Minibinder design against a GntR family transcriptional regulator from Alphaproteobacteria

Target sequence: MPSPTLSLHDIADFPVVRFRSVAADSGYGPAWCAEMDALIEGGARFVLIYPKAERDETHEDRKVRGAWLKQNKDRLAKVCLGLIVVESDAARRAELEAMLPNLVRAFGTPQVATGSMDEAQVLARRLLAGEALDVV

Starting binder sequence: SLESMTEEELLDYFDELTVKILKYGSILSEAARNPDSGMSEEERRRLERELRRAWREIQRVLEQIERLERNQ

Co-folded model of the target and the binder:
Amino acid sequence: MPSPTLSLHDIADFPVVRFRSVAADSGYGPAWCAEMDALIEGGARFVLIYPKAERDETHEDRKVRGAWLKQNKDRLAKVCLGLIVVESDAARRAELEAMLPNLVRAFGTPQVATGSMDEAQVLARRLLAGEALDVV
Amino acid sequence: SLESMTEEELLDYFDELTVKILKYGSILSEAARNPDSGMSEEERRRLERELRRAWREIQRVLEQIERLERNQ
Repeated sequence: MPSPTLSLHDIADFPVVRFRSVAADSGYGPAWCAEMDALIEGGARFVLIYPKAERDETHEDRKVRGAWLKQNKDRLAKVCLGLIVVESDAARRAELEAMLPNLVRAFGTPQVATGSMDEAQVLARRLLAGEALDVV
Repeated sequence: SLESMTEEELLDYFDELTVKILKYGSILSEAARNPDSGMSEEERRRLERELRRAWREIQRVLEQIERLERNQ
């Protein structure tokens, strides 16, 4: 099992993996990529939950993460059951939901948005129990 | 031209468009909910035009990315 030593991803409740948005300081992209490699190398299936970001991600960090996602699409697909994004604002969540099919086309990871962390955790447990994401 | 861009450049442009779409969509949604927003009809139309252009362009970018992947 992965150890609880990752700085950006909280794995204490593995296989539910939660992103620590508060730890994502500017320039975090390379560390994020290294942690994703470690999660994949662990070989166990998992679900990612990404809560609403407390600050805007820099362009450079988005670019670094996007490149990693493109390069590692197949590796990630073998172990990641999906990415659950938490966006509590209904209007912003609706706009994100409209964009999600394009993000999945670009990067391959199944994605869905929810309105709360509680809903995200329920959905994560359902995915781990074998239910499919209702997304593109 | 999109055809001259590398995959890295296309992904960077895709990201820029995604950020614009989400930002402008949020601004327009907030203005629609808030009668005191102060947004003029001219500004609303400008943002709507920019949003439509960004939505069209993101589809072109995705198509080009997919074309490059097929040619690998």

Every structure and binding outcome described here came from computation, not experiment.

1. The I58Y/L62F variant showed greatly reduced predicted binding compared with the starting design. Both positions lay on the binder's second helix, where Ile58 had rested against target Met99 and Leu62 against target Asn102, Arg105 and Ala106. The variant could not be placed reliably on the target. Two large rings may have crowded this surface, though their effects could not be separated.

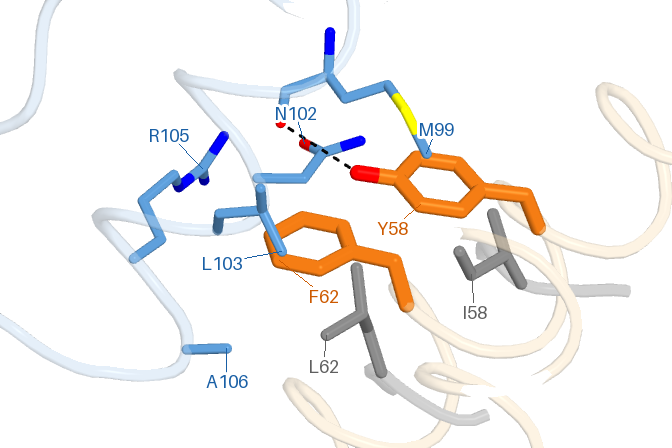
I58Y/L62F near target Met99, Asn102, Arg105 and Ala106, with old side chains in gray, new ones in orange and target residues in blue. These views use one predicted model apiece and draw its polar contacts as dashes; the discussion ignores those that don't recur across predictions.

2. When E7D/D12L/L62V was modeled on the starting design, the complex was destabilized. On the binder's first helix, the shorter Asp7 lost the salt bridge that Glu7 had made with target Lys70, and Leu12 traded a hydrogen bond to target His59 for packing against Lys63. Val62 still touched target Asn102 and Arg105 but no longer reached Ala106. Binder Glu66 gained packing against Arg105, which apparently did not offset these losses.

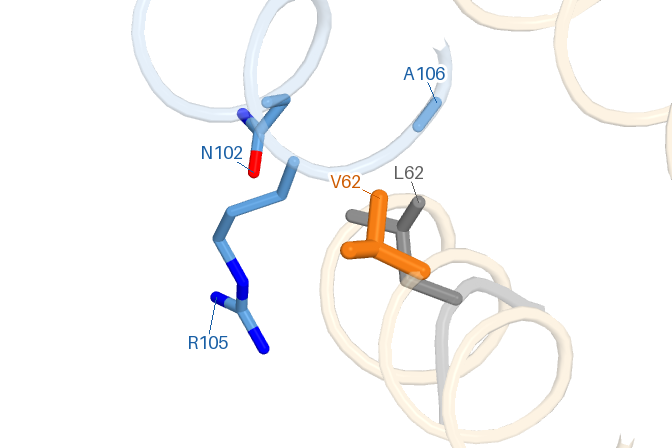
L62V beside target Asn102, Arg105 and Ala106.

3. Introduced into the starting binder, D12S/R33L was a large setback for predicted binding. Asp12 had hydrogen-bonded to target His59, and Arg33, farther along the first helix, had formed a salt bridge with Asp89 in a target loop. No dependable complex emerged. Serine has less reach than aspartate and leucine cannot pair with a carboxylate, so both polar links may have been lost.

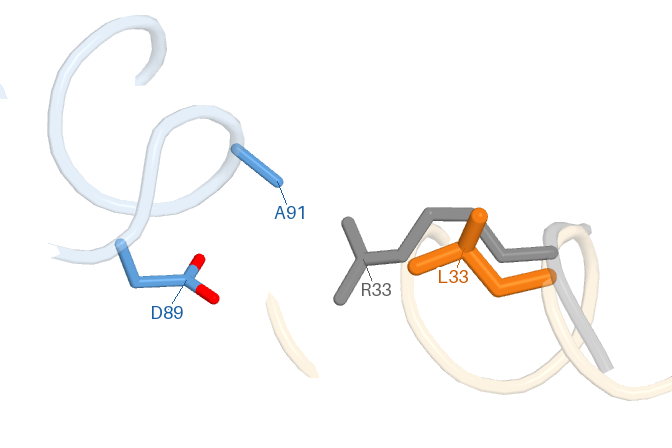
R33L near target Asp89 and Ala91, with the variant overlaid on the earlier design's pose.

4. The E7A/L22G/E66Y variant showed far weaker predicted binding than the starting design. Binder Glu7 and Glu66 had formed salt bridges with target Lys70 and Arg105, respectively, while Leu22 had lain against target Glu95. The variant's position on the target was uncertain. It lacked both negative charges and carried a helix-weakening glycine, any of which could have contributed.

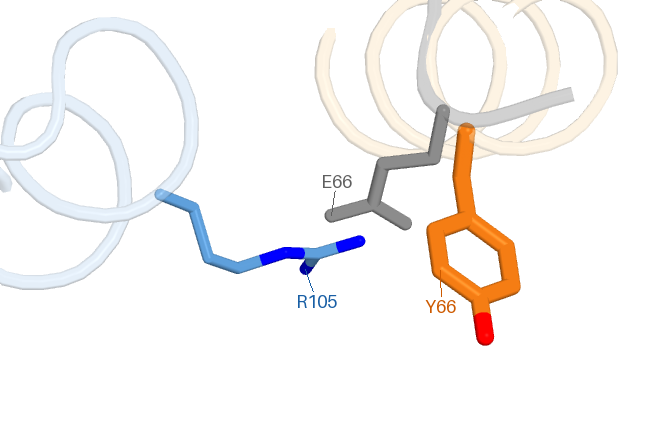
E66Y beside target Arg105, with the variant superimposed on the earlier design's pose.

5. When D12F/I65R was modeled, the complex was strongly destabilized relative to the starting design. Phe12 removed the carboxylate that had bonded to target His59. On the second helix, Ile65 had only grazed target Lys70, and an arginine there may have brought two positive charges together. This remained an inference, since the variant had no reliable binding arrangement.

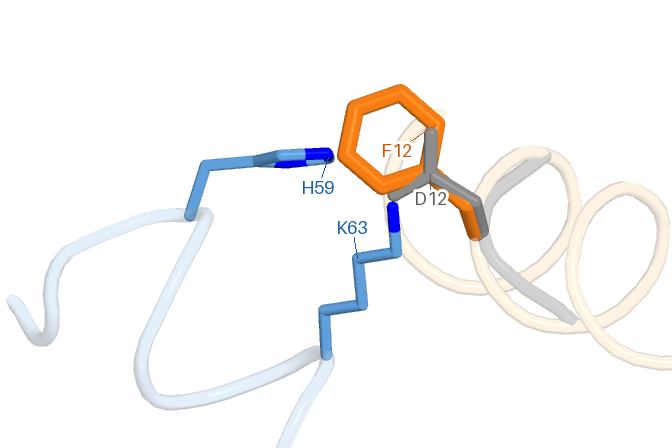
D12F near target His59 and Lys63, with the variant overlaid on the earlier design's pose.

6. Introduced into the starting binder, F14E/E66D was a major setback for predicted binding. Phe14, on the first helix, had nestled among target Asn102, Leu103, Ala106 and Phe107, and no convincing complex formed without it. A charged glutamate would be a poor match for that largely nonpolar patch. The shorter Asp66 might also have fallen short of target Arg105, the salt-bridge partner of Glu66.

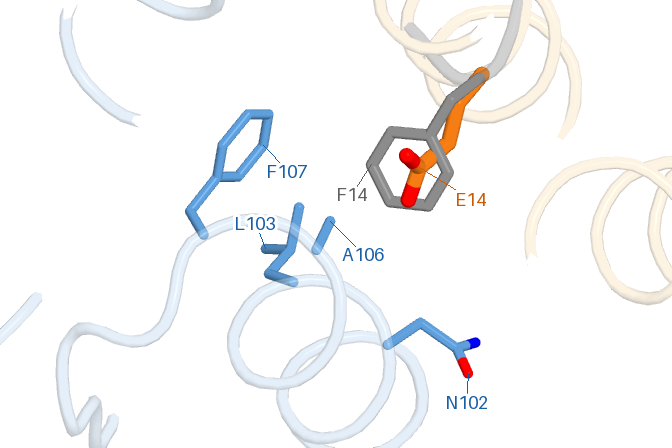
F14E among target Asn102, Leu103, Ala106 and Phe107, with the variant placed in the earlier design's pose.

7. The G25N/L62D variant showed sharply reduced predicted binding against the starting design. Binder Gly25 had made only slight contact with target Glu95, whereas Leu62 had covered Asn102, Arg105 and Ala106. The variant could not be positioned with confidence. Aspartate might have been expected to suit Arg105, but losing leucine's nonpolar surface, or adding a side chain at position 25, may have mattered more.

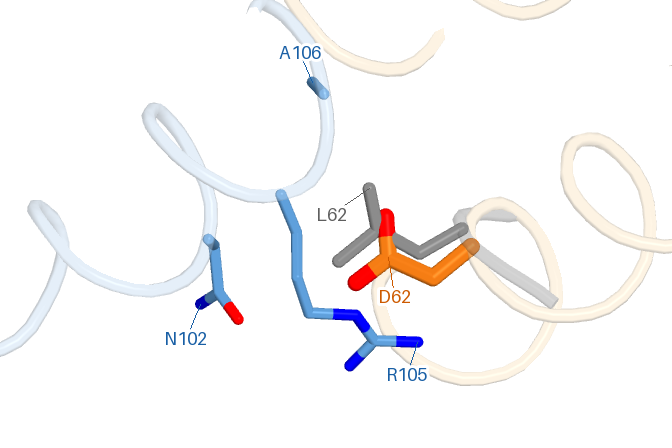
L62D near target Asn102, Arg105 and Ala106, with the variant overlaid on the earlier design's pose.

8. When R33K/W55H was modeled on the starting design, the complex was stabilized. Lys33 preserved the salt bridge to target Asp89. On the second helix, Trp55 had packed against target Ala98 and Met99, while the smaller His55 only brushed Glu95 and Met99. Binder Leu22 and Ile58 also loosened their contacts with target Glu95 and Met99, respectively. These contacts did not explain the gain, and neither mutation could be credited alone. Both were carried forward in the best design so far.

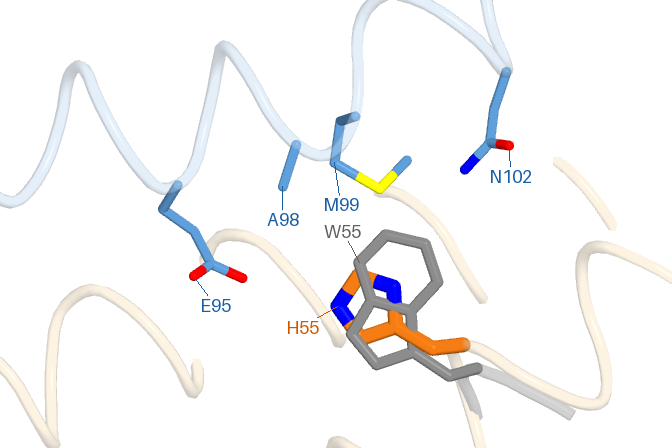
W55H beside target Glu95, Ala98, Met99 and Asn102.

9. Introduced into the R33K/W55H binder, D12V/L51K/L62Y was a large setback for predicted binding. Val12 could not replace the hydrogen bond from Asp12 to target His59, and Tyr62 put a bulky ring where leucine had fitted against target Asn102, Arg105 and Ala106. Leu51, on the second helix, had made no consistent target contact, so any effect of lysine there may have been indirect. No trustworthy complex was obtained to distinguish these possibilities.

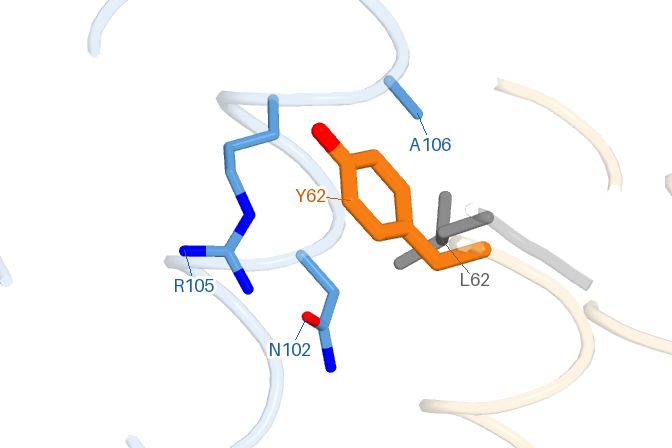
L62Y beside target Asn102, Arg105 and Ala106.

10. The T18W/L22F/H55Y variant showed much poorer predicted binding than the best design so far. All three binder positions had faced target Met99: Thr18 packed against it, while Leu22 and His55 touched it lightly. Each mutation added bulk, and the variant found no well-defined placement. Together the larger rings probably overfilled the space around the methionine.

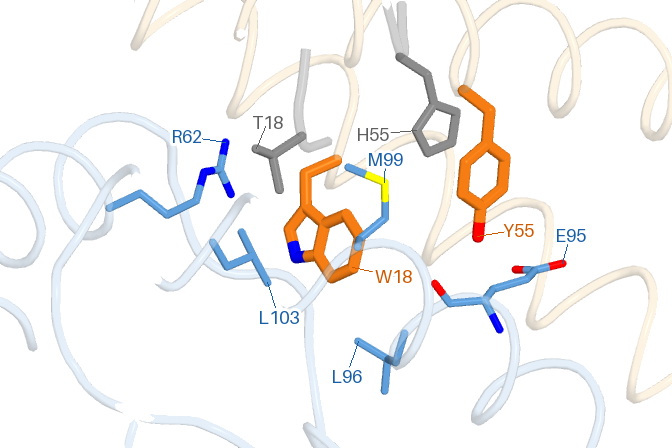
T18W and H55Y near target Arg62, Glu95, Leu96, Met99 and Leu103.

11. When D12W/K33I was modeled, the complex was less stable than with the best design so far. Trp12 lay against target His59 and Lys63 but lacked the hydrogen bond of Asp12. Ile33 gave up the salt bridge to target Asp89 and made no lasting contact in its place. Although binder Leu22 regained its packing against target Glu95, the added nonpolar contact apparently did not compensate for the lost polar pairs.

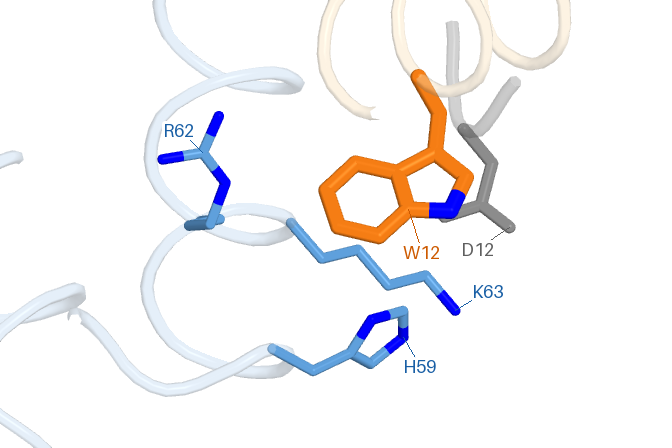
D12W beside target His59, Arg62 and Lys63.

12. Introduced into the best design so far, D12P/I21Y was a setback for predicted binding. Tyr21 packed against target Met99, as Ile21 had, and binder Ile58 settled more closely against Met99 and Asn102. However, Pro12 touched target Lys63 instead of bonding to His59, and binder Glu8 lost its salt bridge with Lys63. Proline may have distorted this stretch of the first helix, though its effect was not isolated.

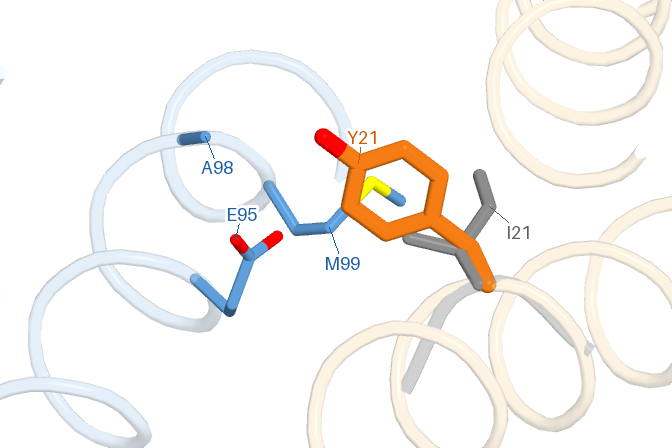
I21Y beside target Glu95, Ala98 and Met99.

13. The G25K/S26W/H55I variant showed greatly reduced predicted binding compared with the best design so far. Lys25 packed against target Glu95 without forming a salt bridge, Trp26 replaced the hydrogen bond from Ser26 to target Arg92 with packing, and Ile55 had no steady partner. Binder Leu22 gained packing against target Met99, but the salt bridges from binder Glu8 to target Lys63 and from binder Lys33 to target Asp89 disappeared. Those losses, far apart along the first helix, suggested that the added bulk had shifted it.

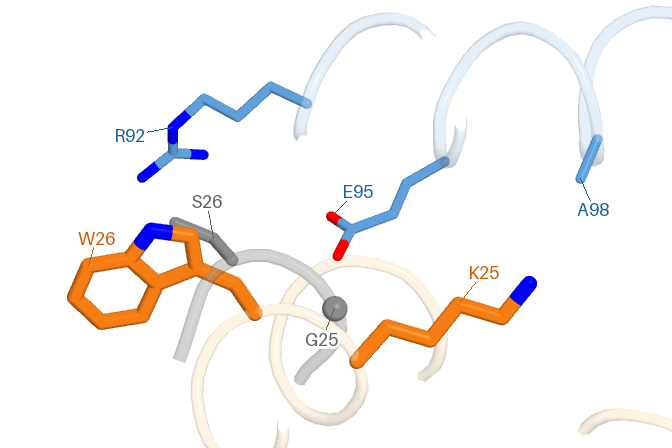
G25K/S26W near target Arg92, Glu95 and Ala98.

14. When E8Q/V19D/I65D was modeled on the best design so far, the stability of the complex was essentially unaffected. Gln8 lost the salt bridge to target Lys63, while Asp19 turned a packing contact with target Arg62 into a salt bridge. Binder Asp65 and Glu69 also gained bridges, to target Lys70 and Lys73, respectively. Meanwhile, binder Leu11 moved from target Lys70 to Gly66, and binder Asp12 and Ser26 lost their hydrogen bonds. The new charge pairs suited this basic surface, but gains and losses seemed to cancel, and the mutations were not kept.

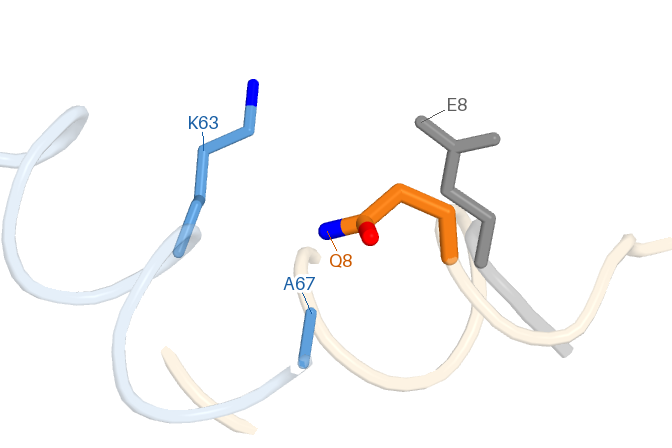
E8Q beside target Lys63 and Ala67.

15. Introduced into the R33K/W55H binder, S26T/H55W/I58H was a large improvement for predicted binding. Thr26 packed against target Arg92 in place of serine's hydrogen bond, and the restored Trp55 again covered target Ala98 and Met99. Where Ile58 had only skimmed target Met99 and Asn102, His58 packed against both and hydrogen-bonded to Asn102. Elsewhere, binder Leu22 regained target Glu95 and binder Glu69 paired with target Lys73, while binder Gln59 lost its hydrogen bond to target Arg105. A compact ring with polar nitrogens plausibly suited the boundary between methionine and asparagine, but the credit belonged to the combination. This became the best design so far.

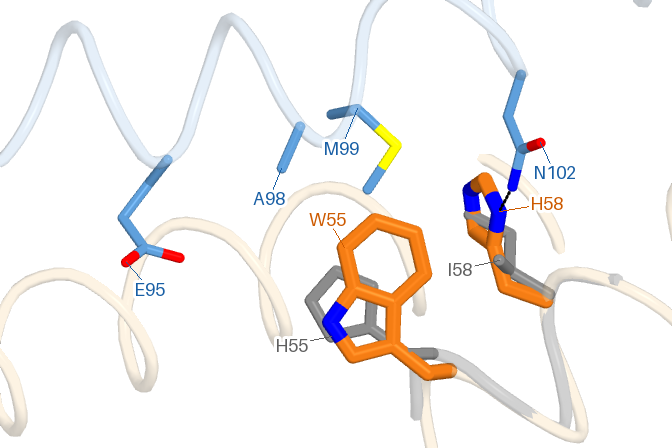
H55W and I58H beside target Glu95, Ala98, Met99 and Asn102.

16. The F14L/H58A variant showed far weaker predicted binding than the best design so far. Leu14 offered less surface than phenylalanine to target Asn102, Leu103, Ala106 and Phe107, and Ala58 lacked both the bulk and the hydrogen-bonding ability of histidine. No credible complex resulted. Shrinking both side chains probably left a gap around Asn102, although either mutation might have sufficed.

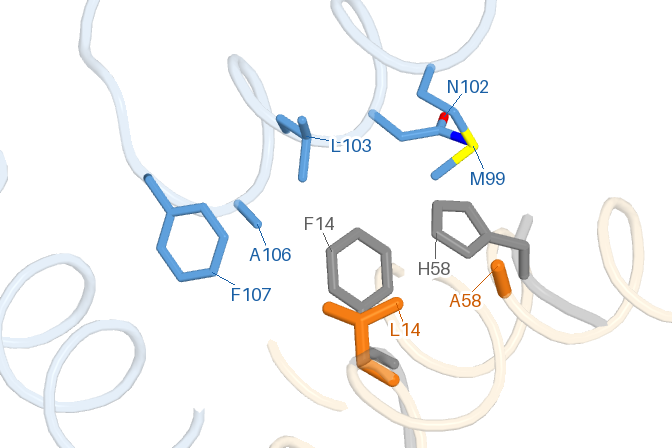
F14L/H58A near target Met99, Asn102, Leu103, Ala106 and Phe107.

The best design overall was variant 15, which carried S26T/R33K/I58H relative to the starting design, with Trp55 back in place. Its modeled interface was confident, and its predicted binding was far better than at the start.

Final binder sequence: SLESMTEEELLDYFDELTVKILKYGTILSEAAKNPDSGMSEEERRRLERELRRAWREHQRVLEQIERLERNQ

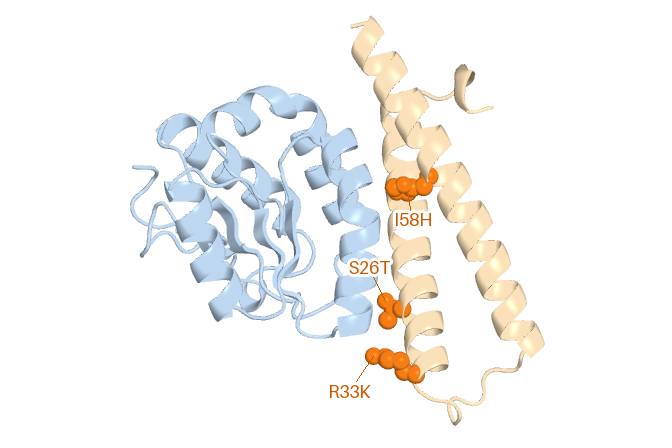
The final complex, with the target in pale blue, the binder in pale orange and side chains that differ from the start as orange spheres.

The predictions favored a closely fitted, mostly nonpolar center. Binder Phe14 lay against target Leu103, Ala106 and Phe107, with Leu11 also meeting Phe107. Binder Thr18, Ile21, Trp55 and His58 surrounded target Met99, with His58 supplying a hydrogen bond to Asn102, although an earlier design had improved without Trp55. At binder position 62, the medium-sized leucine was preferred: variants carrying smaller, charged or aromatic replacements all fared worse, though always alongside other mutations.

Around that center, the predictions favored acidic binder residues facing basic target residues: Glu8 with Lys63, Asp15 with Arg62, Glu66 with Arg105, and Glu69 with Lys70 and Lys73. Binder Asp12, opposite target His59, was also worth keeping, since every variant replacing it lost ground. The region near target Asp89 was less settled. Variants with a nonpolar residue at binder position 33 did worse, yet the final model lacked a steady Lys33 salt bridge and placed binder Glu30 close to the like-charged Asp89. Overall, the predictions argued against shrinking or charging Phe14, crowding several large rings around target Met99, putting glycine or proline into the first helix, and giving up polar pairs for nonpolar bulk at the rim.